Engineer: The target is a phage tail assembly protein from Campylobacterales, and the binder is a nanobody, each numbered straight along its chain.
Target sequence: MKKIELSNGKTVEMREPKVKDVRAVSFEKNEEERTYLLISNLTGISNDELNELSFKDFRKLDKELQGFF
Starting nanobody: QVQLVESGGGLVQAGGSLRLSCGASGTPFILGIMGWYRQASGKQRELVASIRVSGSTNYADSVKGRFTISRDNAKNTVYLQMNSLKPEDTAVYYCKARRFDGFDFYYYWGQGTQVTVSS

Folding the sequences together gives this model.
Amino acid sequence: MKKIELSNGKTVEMREPKVKDVRAVSFEKNEEERTYLLISNLTGISNDELNELSFKDFRKLDKELQGFF
Amino acid sequence: QVQLVESGGGLVQAGGSLRLSCGASGTPFILGIMGWYRQASGKQRELVASIRVSGSTNYADSVKGRFTISRDNAKNTVYLQMNSLKPEDTAVYYCKARRFDGFDFYYYWGQGTQVTVSS
């Protein structure tokens, strides 16, 4: 479990990916959309909420995702 | 789409120093593990150093203590500080990056930069 502080002070928790999480996004053929879906599933942030994040905050989540691999 | 471009190579005297840089373009995402490989004429390409998003590093034995890898995650940029250079460090140095998209790993290579160390 990683904790990420966003620019507004809100803390988002990202759990460690499991095989089931990777399989759950395998239907999506677009590699960028797979990343969005995986981050959404691991953090509990909806796709709509994810899309409203600042790019800086989104990159904080993406950085932590890449840290697992 | 993703392109890696190396810079900082050149000709240097033995014992000298060079700093290589590699920047990525064509992606809004953070690249995962990044690293440097080298290939001397007539030899196989070999790992020189790698660095994870966390900052954790791995070095080939032949460069430990002389080379330092570092990165700027936000810029998708990786650096190699090469000190105490030896003629055997002469090679084309390639940048490599890896990204996981949620299902597949993607690997990207730069086109290389020549490092020549004269005695």
Everything said here about structure or binding is a computational prediction, not a measurement.

Engineer: The first variant carries three edits: Gly32 to Ser in CDR1, and Phe100 to Leu and Asp104 to Tyr in CDR3. Would it be a stronger or a weaker candidate for binding the target?

Analyst: Weaker, by the prediction, so the parent sequence stays as it is. In the parent, the binder's Phe100 packs on the target's Val22 and Phe69, and its backbone hydrogen-bonds to Gln66. Gly32 and Asp104 make only marginal contact, with Gln66 and Arg34. The model gives the variant no reliable placement, so its new contacts can't be read. Leucine is greasy but lacks phenylalanine's aromatic ring, which may matter against Phe69, though the three edits can't be separated.

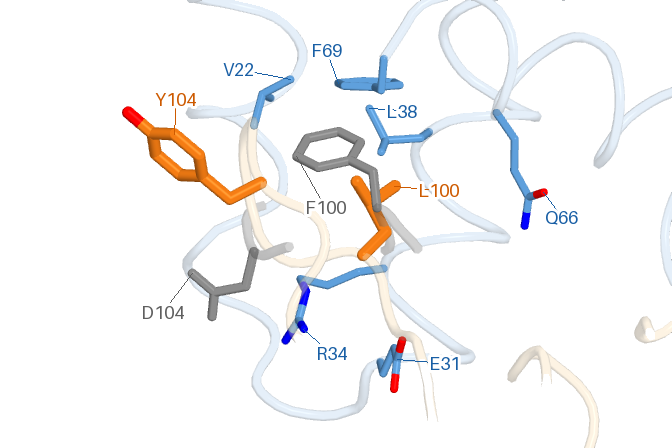
Phe100 to Leu and Asp104 to Tyr, with the old side chains in gray, the new ones in orange and the target's Val22, Glu31, Arg34, Leu38, Gln66 and Phe69 in blue. Here and below, any dashes link polar atoms that lie close in one sampled model; a bond that most other predictions lack is treated as absent in the text.

Engineer: Next is a single edit late in CDR3, Tyr106 to Lys. Does it hurt the binder's binding?

Analyst: No, it is predicted to help, and Lys106 joins the parent sequence. Tyr106 packs on the target's Glu31 and hydrogen-bonds to Arg34. Lys106 gives those up for a salt bridge with Glu31. A positive side chain suits an acidic one, which probably accounts for the gain. Nearby, the backbone of the binder's Asp101 now hydrogen-bonds to Arg34 instead of Thr35, and Pro28 no longer packs on Phe55.

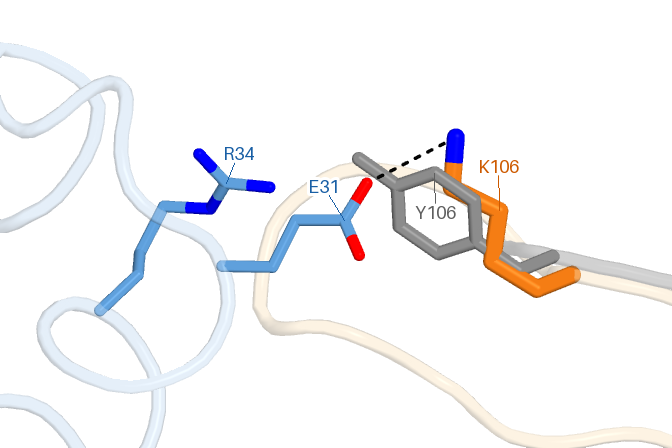
Tyr106 to Lys, beside the target's Glu31 and Arg34.

Engineer: Now Phe105 to Gly, also in CDR3. After this edit, how well does the binder bind?

Analyst: Probably far less well than before, on the prediction, and the edit is dropped. Phe105 packs on the target's Phe69, one aromatic ring against another. Glycine has no side chain to offer there, and the model no longer finds a dependable pose. The lost aromatic contact is the likely reason.

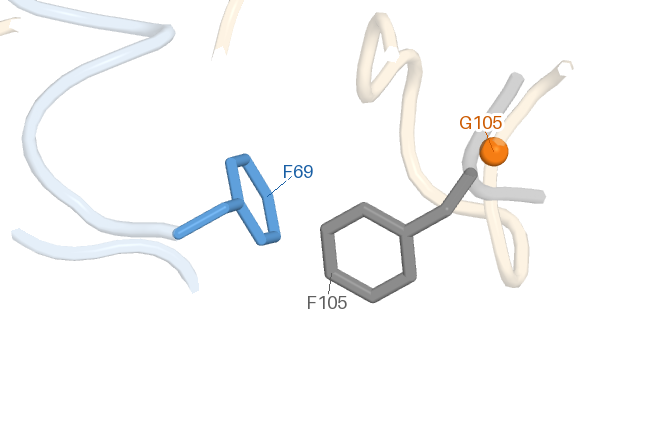
Phe105 to Gly, next to the target's Phe69.

Engineer: Three CDR3 edits come together here: Asp101 to Pro, Phe103 to Arg and Phe105 to His. Is the variant likely to gain or lose affinity for the target?

Analyst: It is predicted to lose affinity, by a large margin, so none of the three is kept. Asp101 has a salt bridge and a backbone hydrogen bond to the target's Arg34, although its negative charge also sits close to Glu31. Phe103 packs on Arg34, and Phe105 on Phe69. The variant has no trustworthy pose. Proline can't form Asp101's salt bridge, and Arg103 would bring positive charge towards Arg34; either could contribute, but the blame can't be divided.

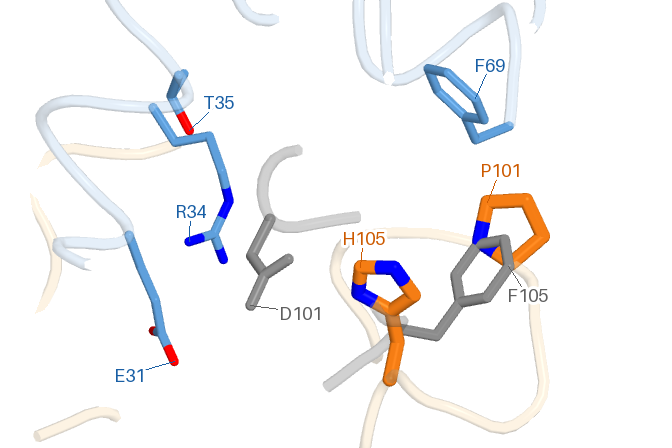
Asp101 to Pro and Phe105 to His, with the variant laid onto the earlier design's pose, near the target's Glu31, Arg34, Thr35 and Phe69.

Engineer: Take position 103 alone, then: Phe103 to Asn. Does predicted binding to the target drop?

Analyst: No, it is predicted to hold steady. With no gain to show, the parent sequence keeps Phe103. Both side chains pack on the target's Arg34, so a large aromatic group doesn't seem essential here. The smaller, polar asparagine appears to do the same job.

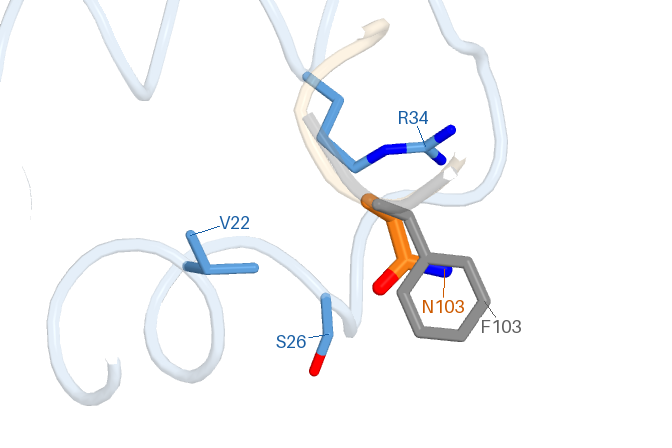
Phe103 to Asn, with the target's Val22, Ser26 and Arg34.

Engineer: The next variant combines Pro28 to Arg in CDR1 with Arg98 to Leu and Phe100 to Ala in CDR3. Does it enhance binding to the target?

Analyst: No, it is predicted to reduce binding severely, and the parent sequence is unchanged. Pro28 offers a backbone hydrogen bond to the target's Arg59. Arg98's side chain hydrogen-bonds to the backbone of Phe69, and Phe100 packs on Val22, Leu38 and Phe69. The variant's pose is too uncertain to interpret. Leucine can't replace arginine's hydrogen bond, and alanine is much smaller than phenylalanine, so both are plausible causes, but neither is isolated.

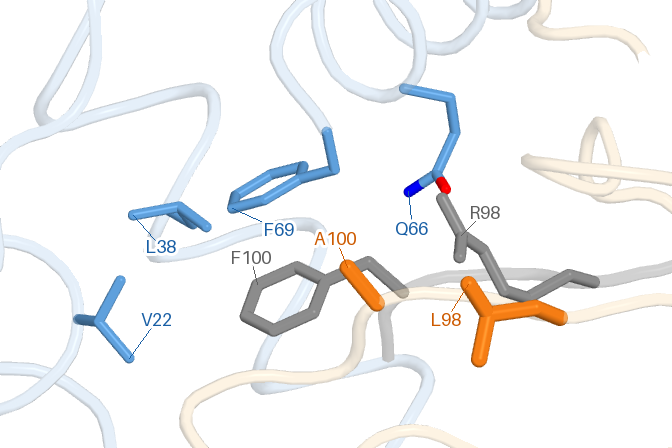
Phe100 to Ala and Arg98 to Leu, around the target's Val22, Leu38, Gln66 and Phe69.

Engineer: Another trio: Pro28 to Thr and Phe29 to Trp in CDR1, with Val53 to Ile in CDR2. Is this a stronger or a weaker candidate?

Analyst: Stronger, it is predicted, and all three edits enter the parent sequence. Thr28 keeps the backbone hydrogen bond to the target's Arg59 and packs on Phe55. Trp29 covers the same residues as Phe29: Glu32, Thr35, Tyr36, Phe58 and Asp62. Ile53 packs on Lys63 and Gln66, as Val53 does, and also reaches Gly67. Larger nonpolar side chains at 29 and 53 may fill the surface better, though the gain belongs to the group. It comes despite Arg99 losing a hydrogen bond to Thr35.

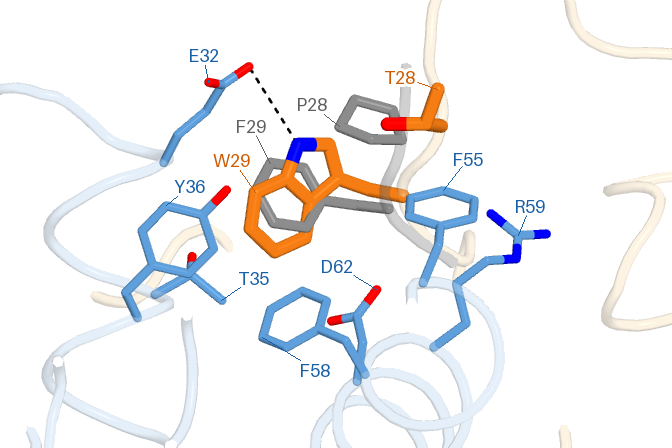
Phe29 to Trp and Pro28 to Thr, with the target's Glu32, Thr35, Tyr36, Phe55, Phe58, Arg59 and Asp62.

Engineer: On that new parent, Arg99 to Ser in CDR3. Does the edit hurt binding?

Analyst: Yes, badly, in the prediction, so Arg99 stays. It forms a salt bridge with the target's Asp62 and packs on Gln66. Serine is short and uncharged, so it can't supply that salt bridge, and the model has no firm pose for the variant.

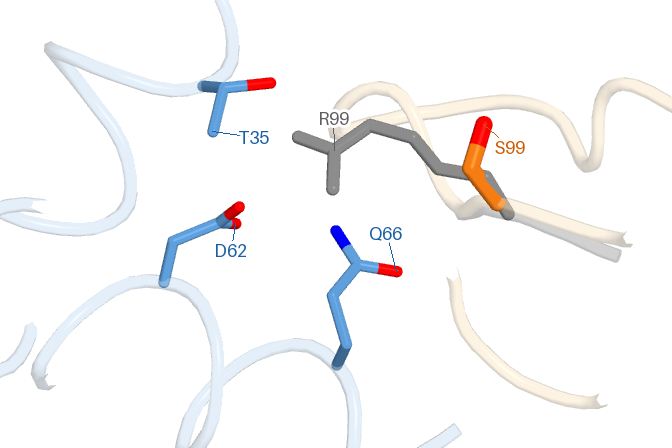
Arg99 to Ser, near the target's Thr35, Asp62 and Gln66.

Engineer: Now Arg52 to Lys in CDR2, with Asp101 to Asn and Phe103 to Asn in CDR3. After these edits, how well does the binder bind?

Analyst: Probably better than before, by the prediction, and all three are carried forward. Asn101 hydrogen-bonds to the target's Glu31 and Arg34 and still packs on Glu31, with its backbone bonded to Arg34. It loses the salt bridge to Arg34 but also removes a negative charge from beside Glu31, which may explain the gain. Asn103 still packs on Arg34. Position 52 has little contact with the target either way, and the binder's Asn73 now packs on Lys63. The edits' shares remain unknown.

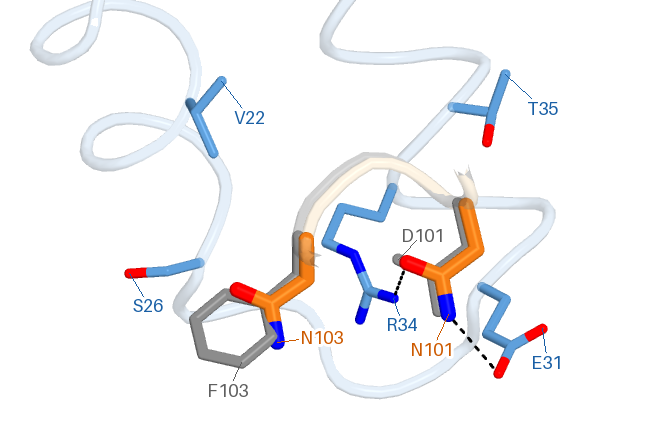
Asp101 to Asn and Phe103 to Asn, with the target's Val22, Ser26, Glu31, Arg34 and Thr35.

Engineer: Next, Thr28 to Leu in CDR1, plus Arg99 to Asn and Gly102 to Met in CDR3. Is affinity likely to be gained or lost?

Analyst: Lost, and heavily, according to the prediction; the parent sequence stands. Thr28 contributes its backbone hydrogen bond to the target's Arg59, and Arg99 its salt bridge with Asp62. Gly102 lies lightly against Val22, Val25, Arg34, Thr35 and Leu38. No confident placement emerges for the variant. Asparagine carries no charge to pair with Asp62, a likely part of the loss, while bulky methionine in glycine's place may add to it.

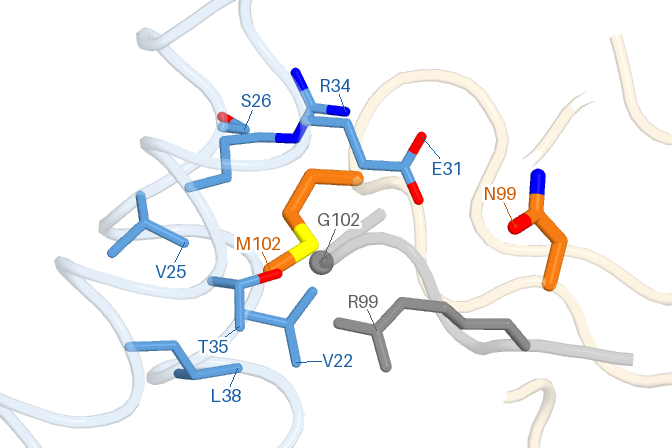
Gly102 to Met and Arg99 to Asn, around the target's Val22, Val25, Ser26, Glu31, Arg34, Thr35 and Leu38.

Engineer: Three neighbours in CDR1 change together: Thr28 to Pro, Trp29 to Phe and Ile30 to Thr. Judge the variant: does predicted binding drop?

Analyst: Yes, it is predicted to drop sharply, and the edits are discarded. Pro28 keeps the backbone hydrogen bond to the target's Arg59. Phe29 loses only the contact with Thr35. Thr30 keeps its backbone hydrogen bond to Asp62 and its packing on Lys63, but no longer packs on Arg59 or Asp62. Less nonpolar surface at 29 and 30 fits the direction, yet such modest contact losses don't fully explain so large a fall.

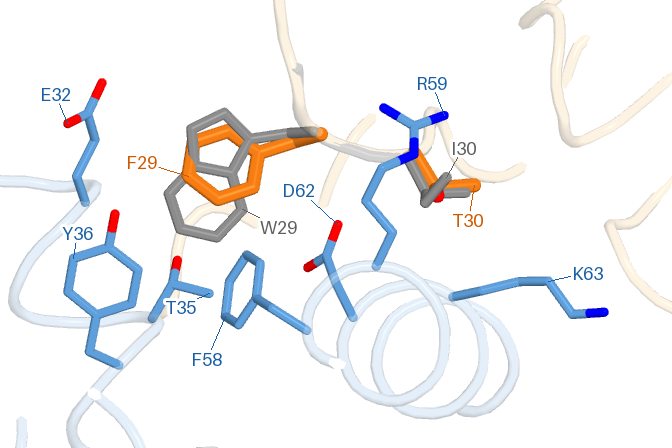
Trp29 to Phe and Ile30 to Thr, with the target's Glu32, Thr35, Tyr36, Phe58, Arg59, Asp62 and Lys63.

Engineer: Gly32 to Asp, a single edit at the end of the same stretch. Does it enhance binding?

Analyst: No, it is predicted to reduce binding greatly, so Gly32 remains. Asp32 gains packing on the target's Gln66, where glycine makes only slight contact. Meanwhile, the binder's Ile30 loses its packing on Arg59, and Asn73 its packing on Lys63. The added side chain may disturb its neighbours, but the contacts only partly account for the size of the loss.

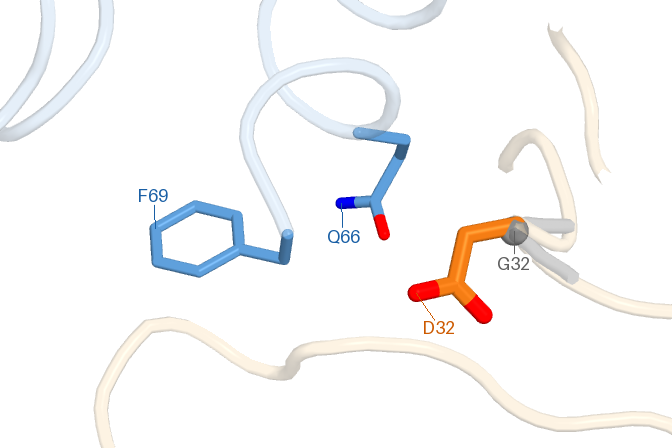
Gly32 to Asp, near the target's Gln66 and Phe69.

Engineer: Back to position 99, with Arg99 to Ile. Is this a stronger or a weaker candidate?

Analyst: Much weaker, by the prediction, and arginine is retained. Isoleucine has bulk but no charge, so the salt bridge with the target's Asp62 can't form. The variant has no reliable pose. Bulk alone seems a poor substitute.

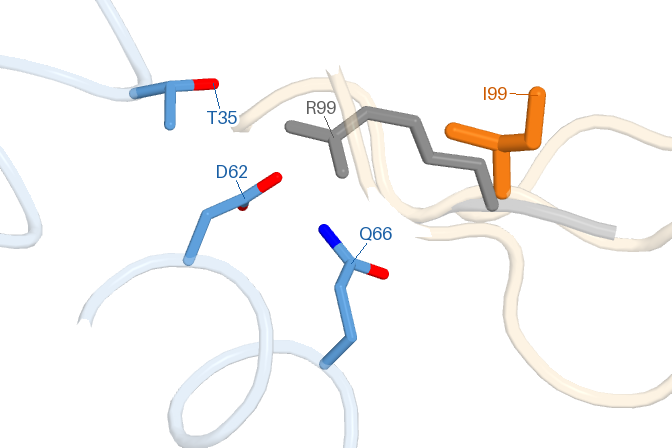
Arg99 to Ile, with the target's Thr35, Asp62 and Gln66.

Engineer: And Thr28 to Tyr in CDR1: does that hurt the binding?

Analyst: No, it is predicted to help, and Tyr28 enters the parent sequence. The backbone hydrogen bond to the target's Arg59 survives. Tyr28 adds a hydrogen bond to Tyr36 and packs on Phe55 and Phe58. An aromatic side chain with a polar hydroxyl suits these aromatic neighbours, a likely source of the gain.

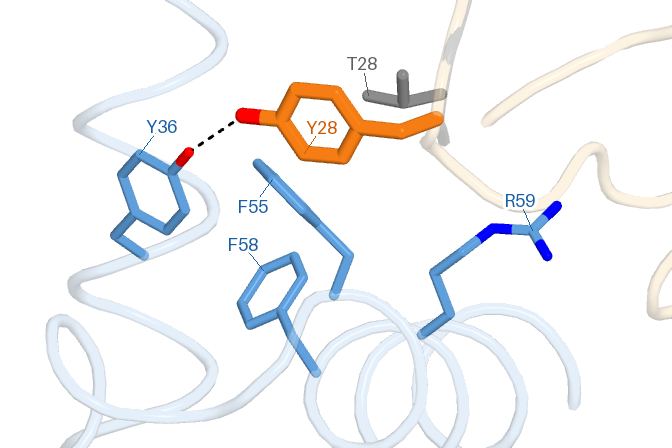
Thr28 to Tyr, among the target's Tyr36, Phe55, Phe58 and Arg59.

Engineer: Two positions along, Ile30 to Pro. How well does the binder bind after that?

Analyst: Probably far less well than the parent, on the prediction, so Ile30 stays. It packs on the target's Arg59, Asp62 and Lys63, and its backbone hydrogen-bonds to Asp62. Proline has no backbone N-H and restricts the chain, which may disrupt this segment. The model can't place the variant with confidence.

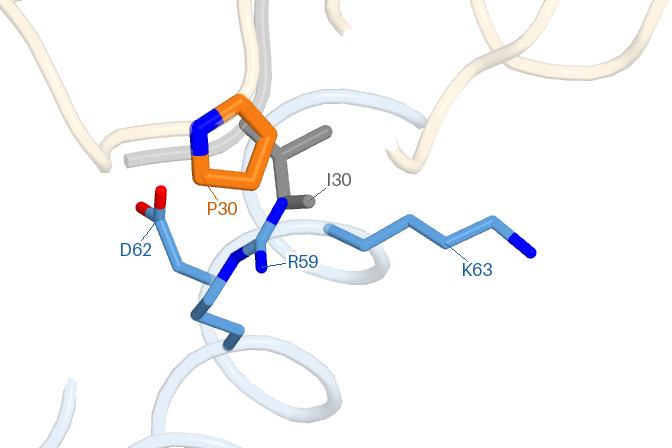
Ile30 to Pro, beside the target's Arg59, Asp62 and Lys63.

Engineer: Arg99 to Lys keeps the positive charge. Is it likely to gain or lose affinity?

Analyst: It is predicted to lose affinity, again by a large margin, and the edit is rejected. Lys99 does keep the salt bridge with the target's Asp62, but not the packing on Gln66, and the binder's Asn73 loses its contact with Lys63. Charge alone therefore appears insufficient; arginine's larger head group may be needed as well.

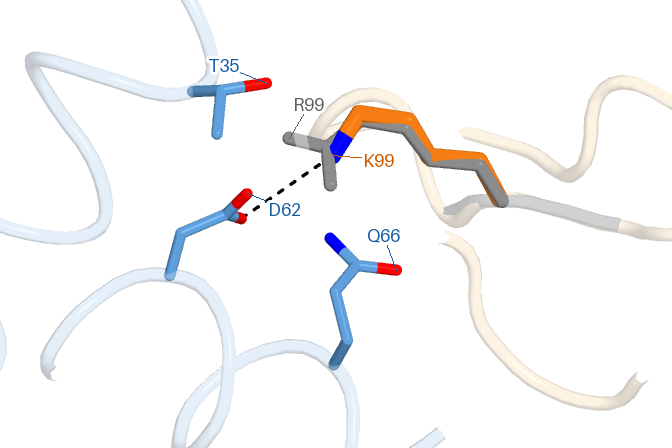
Arg99 to Lys, with the target's Thr35, Asp62 and Gln66.

Engineer: Which sequence stands at the end?

Analyst: The parent that gained Tyr28. It is predicted to bind far better than the starting nanobody, with moderate confidence in its modelled interface.
Final nanobody: QVQLVESGGGLVQAGGSLRLSCGASGTYWILGIMGWYRQASGKQRELVASIKISGSTNYADSVKGRFTISRDNAKNTVYLQMNSLKPEDTAVYYCKARRFNGNDFKYYWGQGTQVTVSS

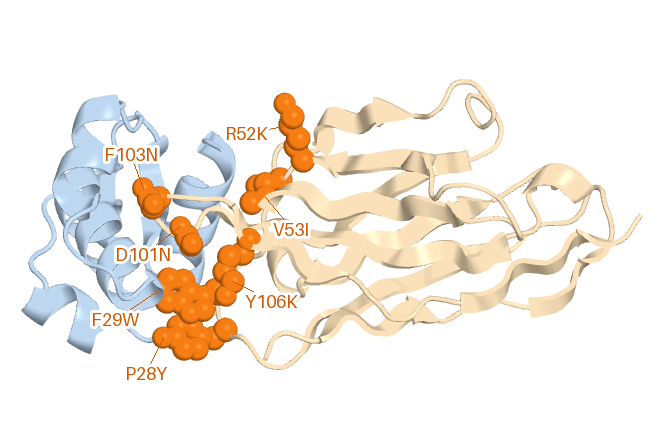
The whole final complex, with the target in pale blue, the binder in pale orange and the side chains that differ from the start as orange spheres.

Engineer: What does this target want from a binder?

Analyst: The predictions favor a charged anchor framed by aromatic and nonpolar contacts. Position 99 wants arginine: serine, isoleucine and lysine each fail alone, so both its charge and its reach over Gln66 seem to count. Position 106 favors lysine, facing Glu31.

In CDR1, tyrosine at 28 is favored on its own evidence. Tryptophan at 29 is favored only as part of a group. Isoleucine suits 30, where proline fails alone and threonine fails in company. Glycine is the safer choice at 32: aspartate fails alone, and serine appears only in a losing group.

Phe69 calls for an aromatic side chain at 105, where glycine fails alone. Phenylalanine at 100 and arginine at 98 also look worth keeping, though their replacements were only tried in groups. Asparagine works at 101 within a winning group, and at 103 it matches phenylalanine. Isoleucine at 53 has only group support too.

So the predictions advise against stripping the aromatic contacts with Phe69, removing or shortening Arg99, or putting proline at 30. Whether the final design really binds remains unknown until it is tested.